The binder, a nanobody, covered a threonine-rich patch of β-strands and adjoining loops on a C2 domain-containing protein from Protacanthopterygii. All structures and binding effects described here came from computation rather than measurement.

Target sequence: MTSHTLSLGLLFIGALSLVHCDQYYGHVRVWGISATNLNGDILSQPDPYVKVWCGPAFGGMTSLLKNQANPTWPGEFNFLDIIHKSVLKLEVWDDDNGPDDRLGTCTTTIRKGTNIETCHLKKGILYYTYSYEKSSYDQDD

Starting nanobody: EVQLVESGGGVVQPGGSLRLSCAASGFTFSEYGMYWYRQAAGIERELIAYIDDDGNTFYVDSVKGRFTISRDNSENTMYLQMNSLRAEDTGLYYCARGSDDSSGWSRSKSNIAHWGQGTLVTVSS

Computed backbone of the complex, before any changes:
């Protein structure tokens, strides 16, 4: 039995310690969803709504706002047990007589605290606010 | 699968020019907006330019008028023409892509899903 076997065992212990350093879970709250100029330079107005995901979870969609290029959607979305660095996704859609059109998608990797986001679409700008609050338990302690 | 490979970096004198290239593979390049970022020593990566799939562009104020982003969809390649280079332009230059082909763009690097390895630009007298 060689000394190299013992050295490899020590390296594995060190690597495991590094893997455990920074994982945590928390609550994501999304609110303040609004947009401007979703029609761009076209006179017709969309009937916009927004779908929201965080990581693998679907949070639902906003109400439909008819004939509005500068919508403000009320309400909020809440996601529990979200691992840090999860991706928050908002899809902006236009309700149509045929299949709905997706006006754009906005993504961000979540960060601690309250964050105000701006996302430039092909037509217009989506604004939203989210917070990420670490759960009371801590995987790094 | 998604690969972004930058090239064209080097050493140049102040006032000089360089053209960077980003070769893209593993996705339908023509459908995606693309980004150039740079990183100077000791600071975070910063957005410098964006080009959408239709060729519309955005530049941060510090490079506006000096840098030109462009794309050639037939070659799956994005470019950054850098003119009137300054010492402050020294850094590692990255091309980047968002997570979705219809993604809006943002000044925050938090919407970036894919990064290249970077190409070094040194502006020195």
């Amino acid at each position: 039995m060689t000394s190299h076997t013992l050295s490899l065992g020590l390296l594995f212990i060190g690597a495991l310690s590094l893997v455990h350093c920074d994982q945590y879970y928390g609550h994501v709250r999304v609110w303040g969803i609004s947009a401007t100029n979703l029609n761009g330079d076209i006179l017709s107005q969309p009937d916009p709504y927004v779908k929201v995901w965080c990581g693998p979870a679907f949070g639902g969609m906003t109400s439909l706002l008819k004939n509005q290029a500068n919508p403000t959607w009320p309400g909020e979305f809440n996601f529990l047990d979200i691992i840090h660095k999860s991706v928050l996704k908002l899809e902006v859609w236009d309700d149509d007589n045929g299949p709905d059109d997706r006006l754009g998608t906005c993504t961000t990797t979540i960060r601690k605290g309250t964050n105000i986001e701006t996302c430039h679409l092909k037509k217009g700008i989506l604004y939203y606010t989210y917070s990420y609050e670490k759960s009371s338990y801590d995987q790094d302690d | 699968e998604v690969q972004l490979v930058e090239s064209g970096g080097g050493v140049v004198q102040p006032g000089g020019s360089l053209r960077l290239s980003c070769a893209a593979s593993g996705f339908t390049f023509s459908e995606y907006g693309m980004y150039w970022y740079r990183q100077a020593a000791g600071i975070e990566r910063e957005l410098i330019a964006y080009i959408d799939d239709d060729g519309n562009t955005f530049y941060v104020d510090s490079v506006k008028g000096r840098f030109t982003i462009s794309r050639d969809n037939s070659e799956n390649t994005m470019y950054l023409q850098m003119n009137s280079l300054r010492a402050e332009d020294t850094g590692l230059y990255y091309c980047a892509r968002g997570s979705d082909d219809s993604s809006g763009w943002s000044r925050s690097k938090s919407n970036i899903a894919h990064w290249g390895q970077g190409t070094l630009v040194t502006v020195s007298s």

Residues were numbered sequentially along each chain, not by an antibody scheme. The binder's CDR3 loop lay against the strands, while CDR2 reached a target lysine. Each candidate was made from, and compared with, the working design, the best variant up to that point.

Asn111→Ser shortened a CDR3 residue that grazed target Thr107 and Thr108. The replacement was predicted to favor binding strongly and was carried forward. Ser111 kept only a light contact with target Thr107, so the contacts did not explain the gain.

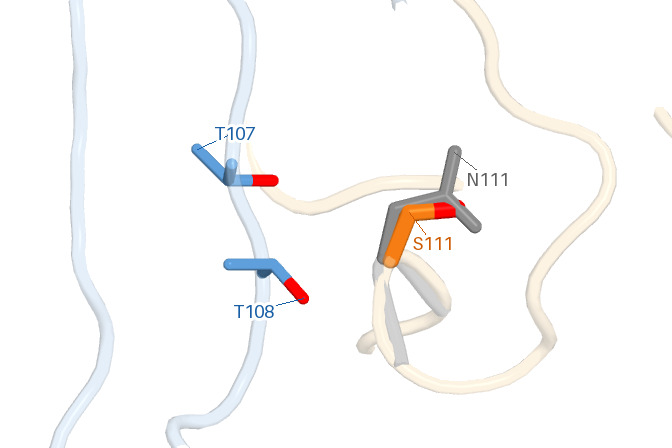
Asn111→Ser, with the old side chain gray, the new one orange, and target Thr107 and Thr108 blue. Only one of the repeated predictions is pictured each time, with dashes for its possible hydrogen bonds; the text follows the consensus of the predictions, so the two can differ.

Ser110→Val altered a CDR3 residue that hydrogen-bonded to target Arg111 and, through its backbone, to target Thr109. The modelled interaction was heavily disfavored, and serine stayed. No reliable pose emerged; valine lacks the hydroxyl, and its branching may have crowded the backbone pairing.

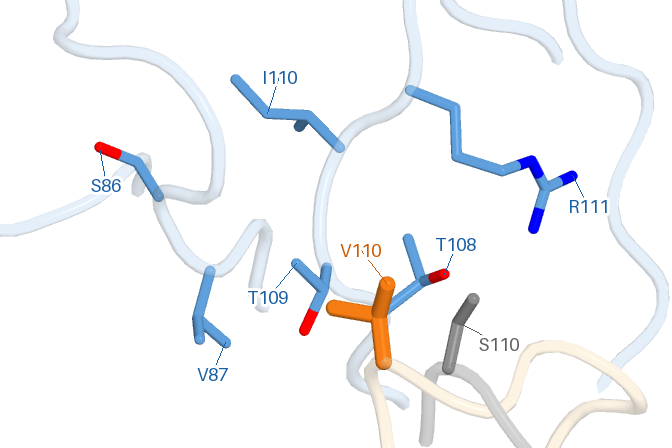
Ser110→Val, overlaid on the earlier pose, with target Thr109, Arg111 and neighbors.

Asp54→Leu removed a CDR2 carboxylate that formed a salt bridge with target Lys122. The predicted outcome was a large loss of affinity, and the candidate was dropped. Its placement was uncertain, plausibly because leucine offered the lysine no countercharge.

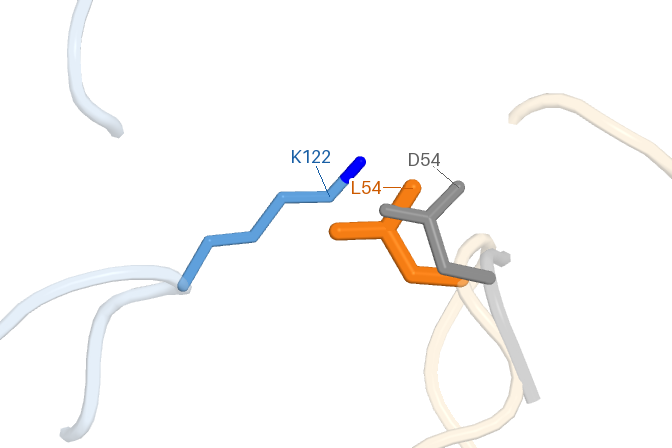
Asp54→Leu, overlaid on the earlier pose, with target Lys122.

Trp105→Phe reduced a CDR3 ring that rested against target His120, where the two backbones also shared a hydrogen bond. The swap was expected to leave a much weaker binder and was rejected. No dependable complex was obtained, suggesting that a smaller aromatic ring could not substitute for the indole.

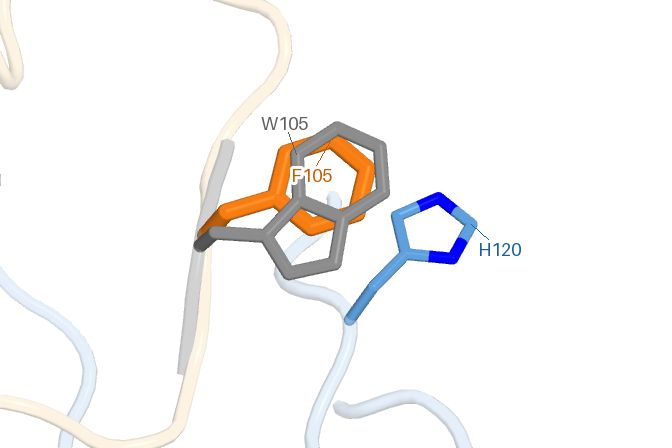
Trp105→Phe beside target His120.

Asp53→Pro replaced another CDR2 salt-bridge partner of target Lys122. It was computed to disfavor binding strongly, and aspartate was retained. The new contacts could not be assigned. Proline both removes the charge and constrains the backbone, and either could have been responsible.

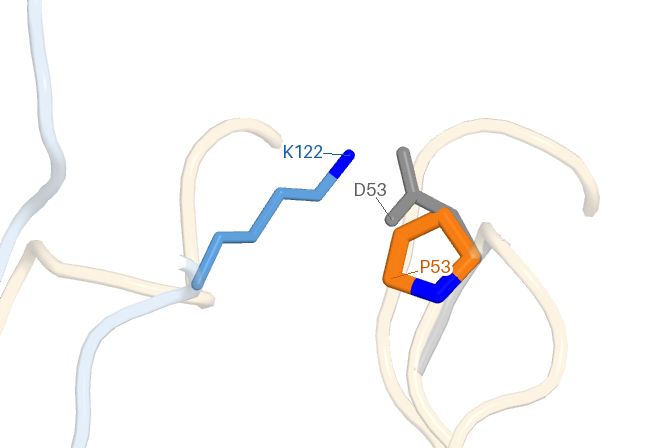
Asp53→Pro, overlaid on the earlier pose, with target Lys122.

Trp105→Met put a flexible chain in place of the indole lying on target His120. Under this variant, the predicted interaction was far poorer, so tryptophan remained. The binder had no well-defined pose; hydrophobicity without a broad, flat surface was apparently insufficient.

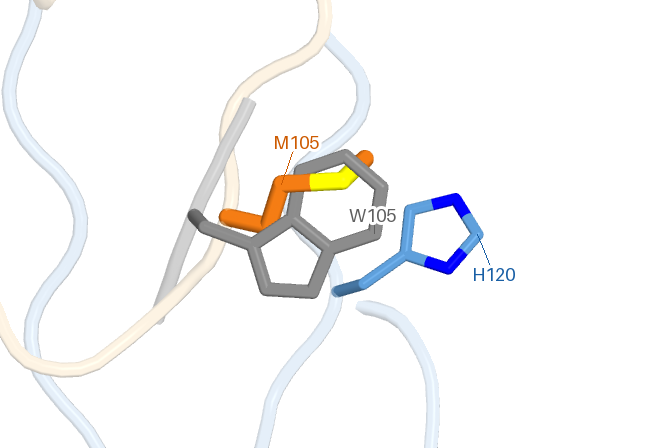
Trp105→Met beside target His120.

Asp101→Tyr changed a CDR3 residue that had initially formed a salt bridge with target Arg102 but only brushed it in the working design. A loss of affinity was predicted, and the replacement was set aside. Tyrosine made no lasting target contact, and the acid probably suited this basic neighborhood better.

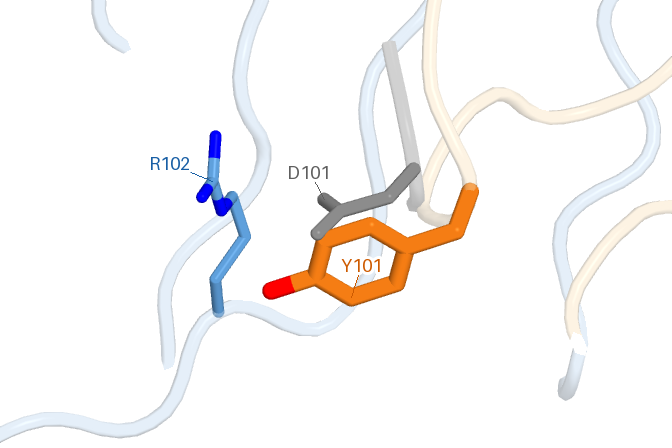
Asp101→Tyr beside target Arg102.

Glu31→Ser/Ser99→Phe/Ile112→Val combined a CDR1 replacement with two in CDR3. Of the old residues, only Ser99 steadily engaged the target, by a hydrogen bond to Thr107. The combination gave a stronger predicted binder and became the working design. Phe99 lay against target Val87 and Thr107, binder Ser111 gained a hydrogen bond to that threonine's backbone, and the other two new residues made no persistent contact. Covering the target's methyl groups with a ring may have helped, but no replacement was tested alone.

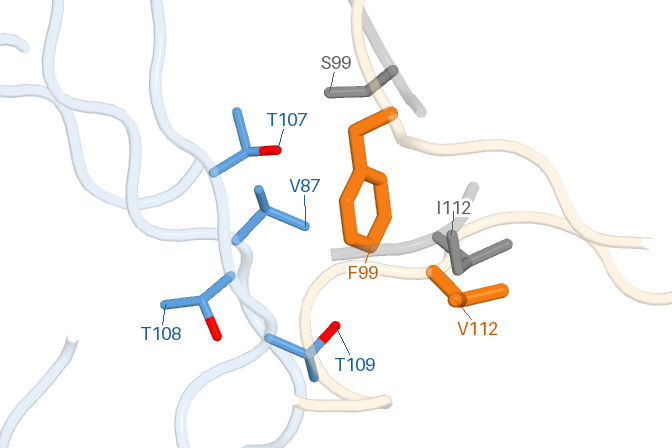
Ser99→Phe/Ile112→Val with target Val87, Thr107, Thr108 and Thr109.

Lys109→Val removed a CDR3 charge that had no regular partner on the target. Its computed influence on binding was roughly neutral, and lysine was kept. Valine also stayed out of steady contact, consistent with a position contributing little to the interface.

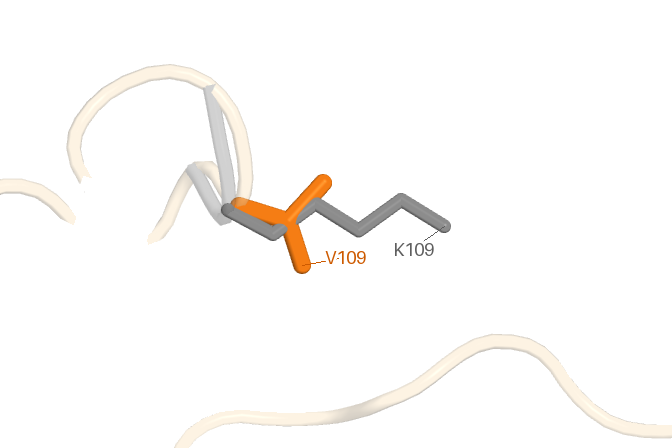
Lys109→Val, with no target residue near enough to draw.

Ser108→Tyr enlarged a CDR3 residue that skimmed target Arg111 and Glu117. Interaction was disfavored in the prediction, and the candidate was discarded. Tyrosine only grazed target Ile116, Glu117 and Thr118, while binder Ser110 gained a hydrogen bond to target Thr108. These contacts left the loss unexplained.

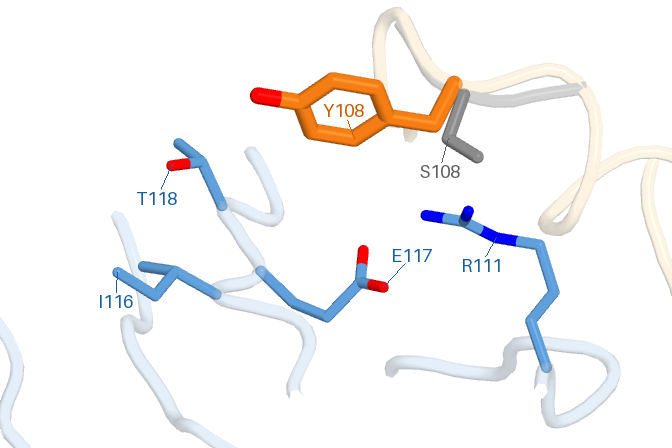
Ser108→Tyr with target Arg111, Ile116, Glu117 and Thr118.

Ser106→Glu introduced an acid where the CDR3 serine hydrogen-bonded to the backbone of target Thr118. The prediction was a steep fall in affinity, so serine stayed. No trustworthy pose resulted, perhaps because glutamate was too long to reproduce that close bond.

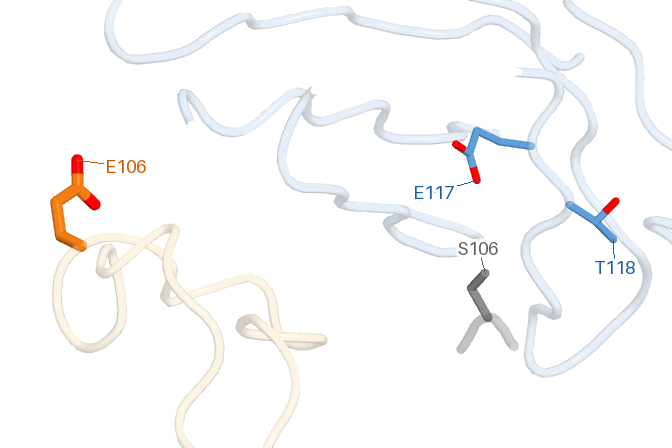
Ser106→Glu, overlaid on the earlier pose, with target Glu117 and Thr118.

Ser106→Arg placed the opposite charge at the same contact with target Thr118. This swap was expected to yield a far weaker binder and was not adopted. The pose was again uncertain. Similar results with both charges pointed to size or the lost hydroxyl as the cause.

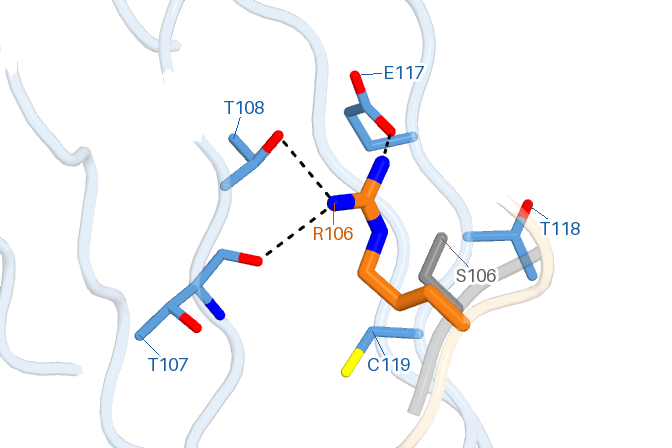
Ser106→Arg with target Thr107, Thr108, Glu117, Thr118 and Cys119.

Trp105→Gln exchanged the ring against target His120 for a polar amide. The replacement was predicted to disfavor binding sharply and was dropped. No convincing complex formed in the model. Like phenylalanine and methionine, glutamine probably lacked the surface needed to cover the histidine.

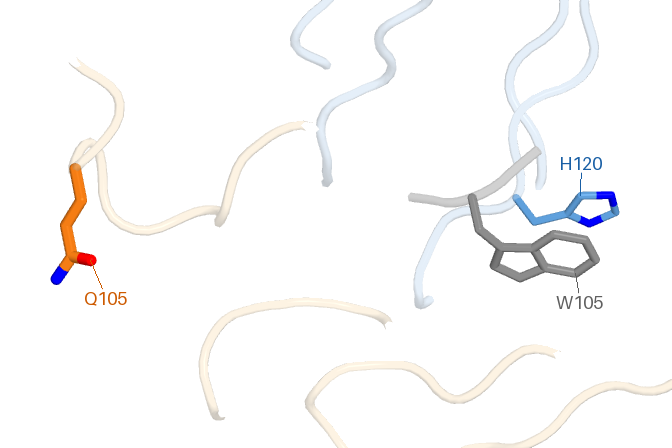
Trp105→Gln, overlaid on the earlier pose, with target His120.

Phe99→Lys/Ser106→Leu/Ser110→Leu altered, respectively, the ring on target Val87 and Thr107, the serine bonded to target Thr118, and the serine bonded to target Thr109 and Arg111. The computed interaction was greatly disfavored, and none was kept. The binder could not be placed reliably. Other replacements of either serine had been costly, but the individual effects here could not be separated.

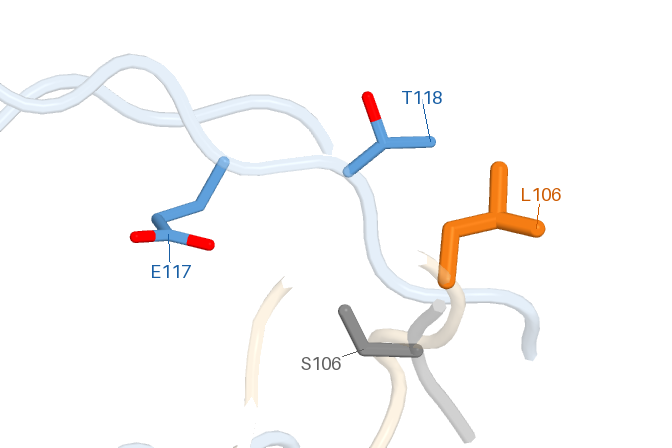
Ser106→Leu, overlaid on the earlier pose, with target Glu117 and Thr118.

Gly104→Leu added a side chain where CDR3 lightly touched target Thr105, Cys119, His120 and Leu121. The predicted outcome was a large affinity loss, and glycine remained. With no credible pose to inspect, crowding against the target was a plausible explanation.

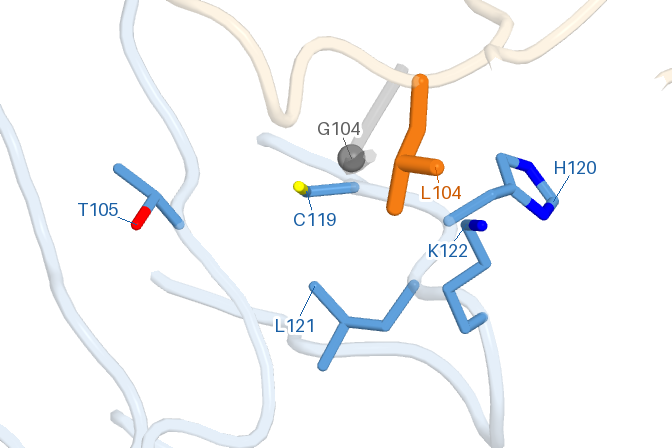
Gly104→Leu, overlaid on the earlier pose, with target Thr105 and Cys119 through Lys122.

Ser103→Thr added a methyl group to a CDR3 residue without sustained target contact. The swap left a stronger predicted binder and was carried forward. Thr103 hydrogen-bonded to the backbone of target Thr105 through both its own backbone and its side chain. Its β-branch may have favored an extended shape suited to strand pairing while preserving the hydroxyl.

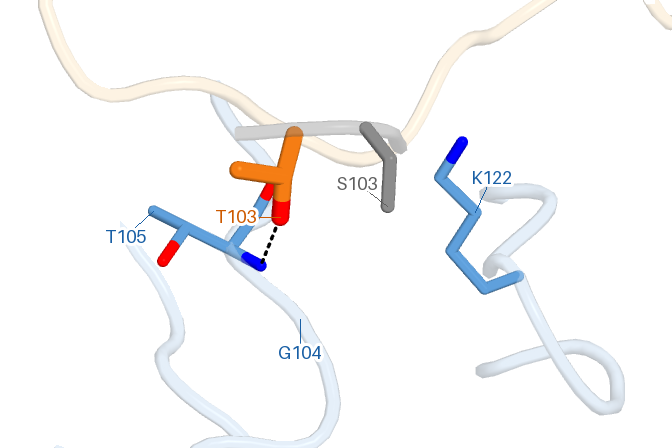
Ser103→Thr with target Gly104, Thr105 and Lys122.

Gly104→Tyr put a ring on the binder glycine, which now shared a backbone hydrogen bond with target Thr105. It was computed to disfavor binding strongly and was rejected. No clear pose emerged, suggesting, as with leucine, that there was little room for a bulky side chain.

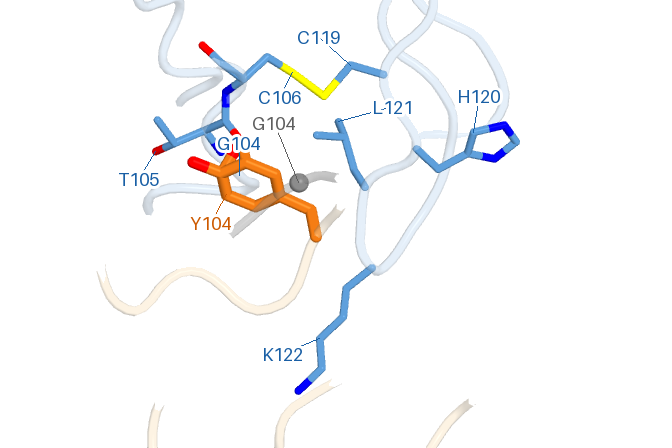
Binder Gly104→Tyr with target Gly104 through Cys106 and Cys119 through Lys122.

The best design overall carried Glu31→Ser/Ser99→Phe/Ser103→Thr/Asn111→Ser/Ile112→Val. It had a confidently modelled interface and was predicted to bind far better than the starting nanobody.

Final sequence: EVQLVESGGGVVQPGGSLRLSCAASGFTFSSYGMYWYRQAAGIERELIAYIDDDGNTFYVDSVKGRFTISRDNSENTMYLQMNSLRAEDTGLYYCARGFDDSTGWSRSKSSVAHWGQGTLVTVSS

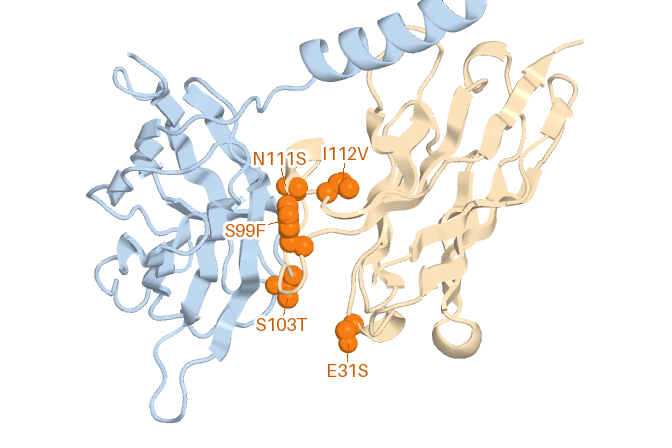
The final complex, with the target pale blue, the binder pale orange and side chains differing from the start as orange spheres.

The predictions favored a CDR3 that approached the target closely enough for backbone hydrogen bonding, using glycine and small hydroxyl residues. Binder Thr103 and Gly104 paired with target Thr105, binder Ser106 bonded to target Thr118, and binder Ser110 to target Thr109 and Arg111. Serine was preferred to asparagine at binder position 111, beside target Thr107. Aromatic packing came from binder Trp105 on target His120 and from binder Phe99, favored only as part of a combination, on target Val87 and Thr107. Acids met the target's lysines in the final model: binder Asp52, Asp53 and Asp54 at Lys122, and binder Asp101 at Lys89.

On the binder, the predictions argued against bulky residues at 104, 106 and 108, valine at 110, smaller substitutes for Trp105, and loss of the acids at 53, 54 and 101.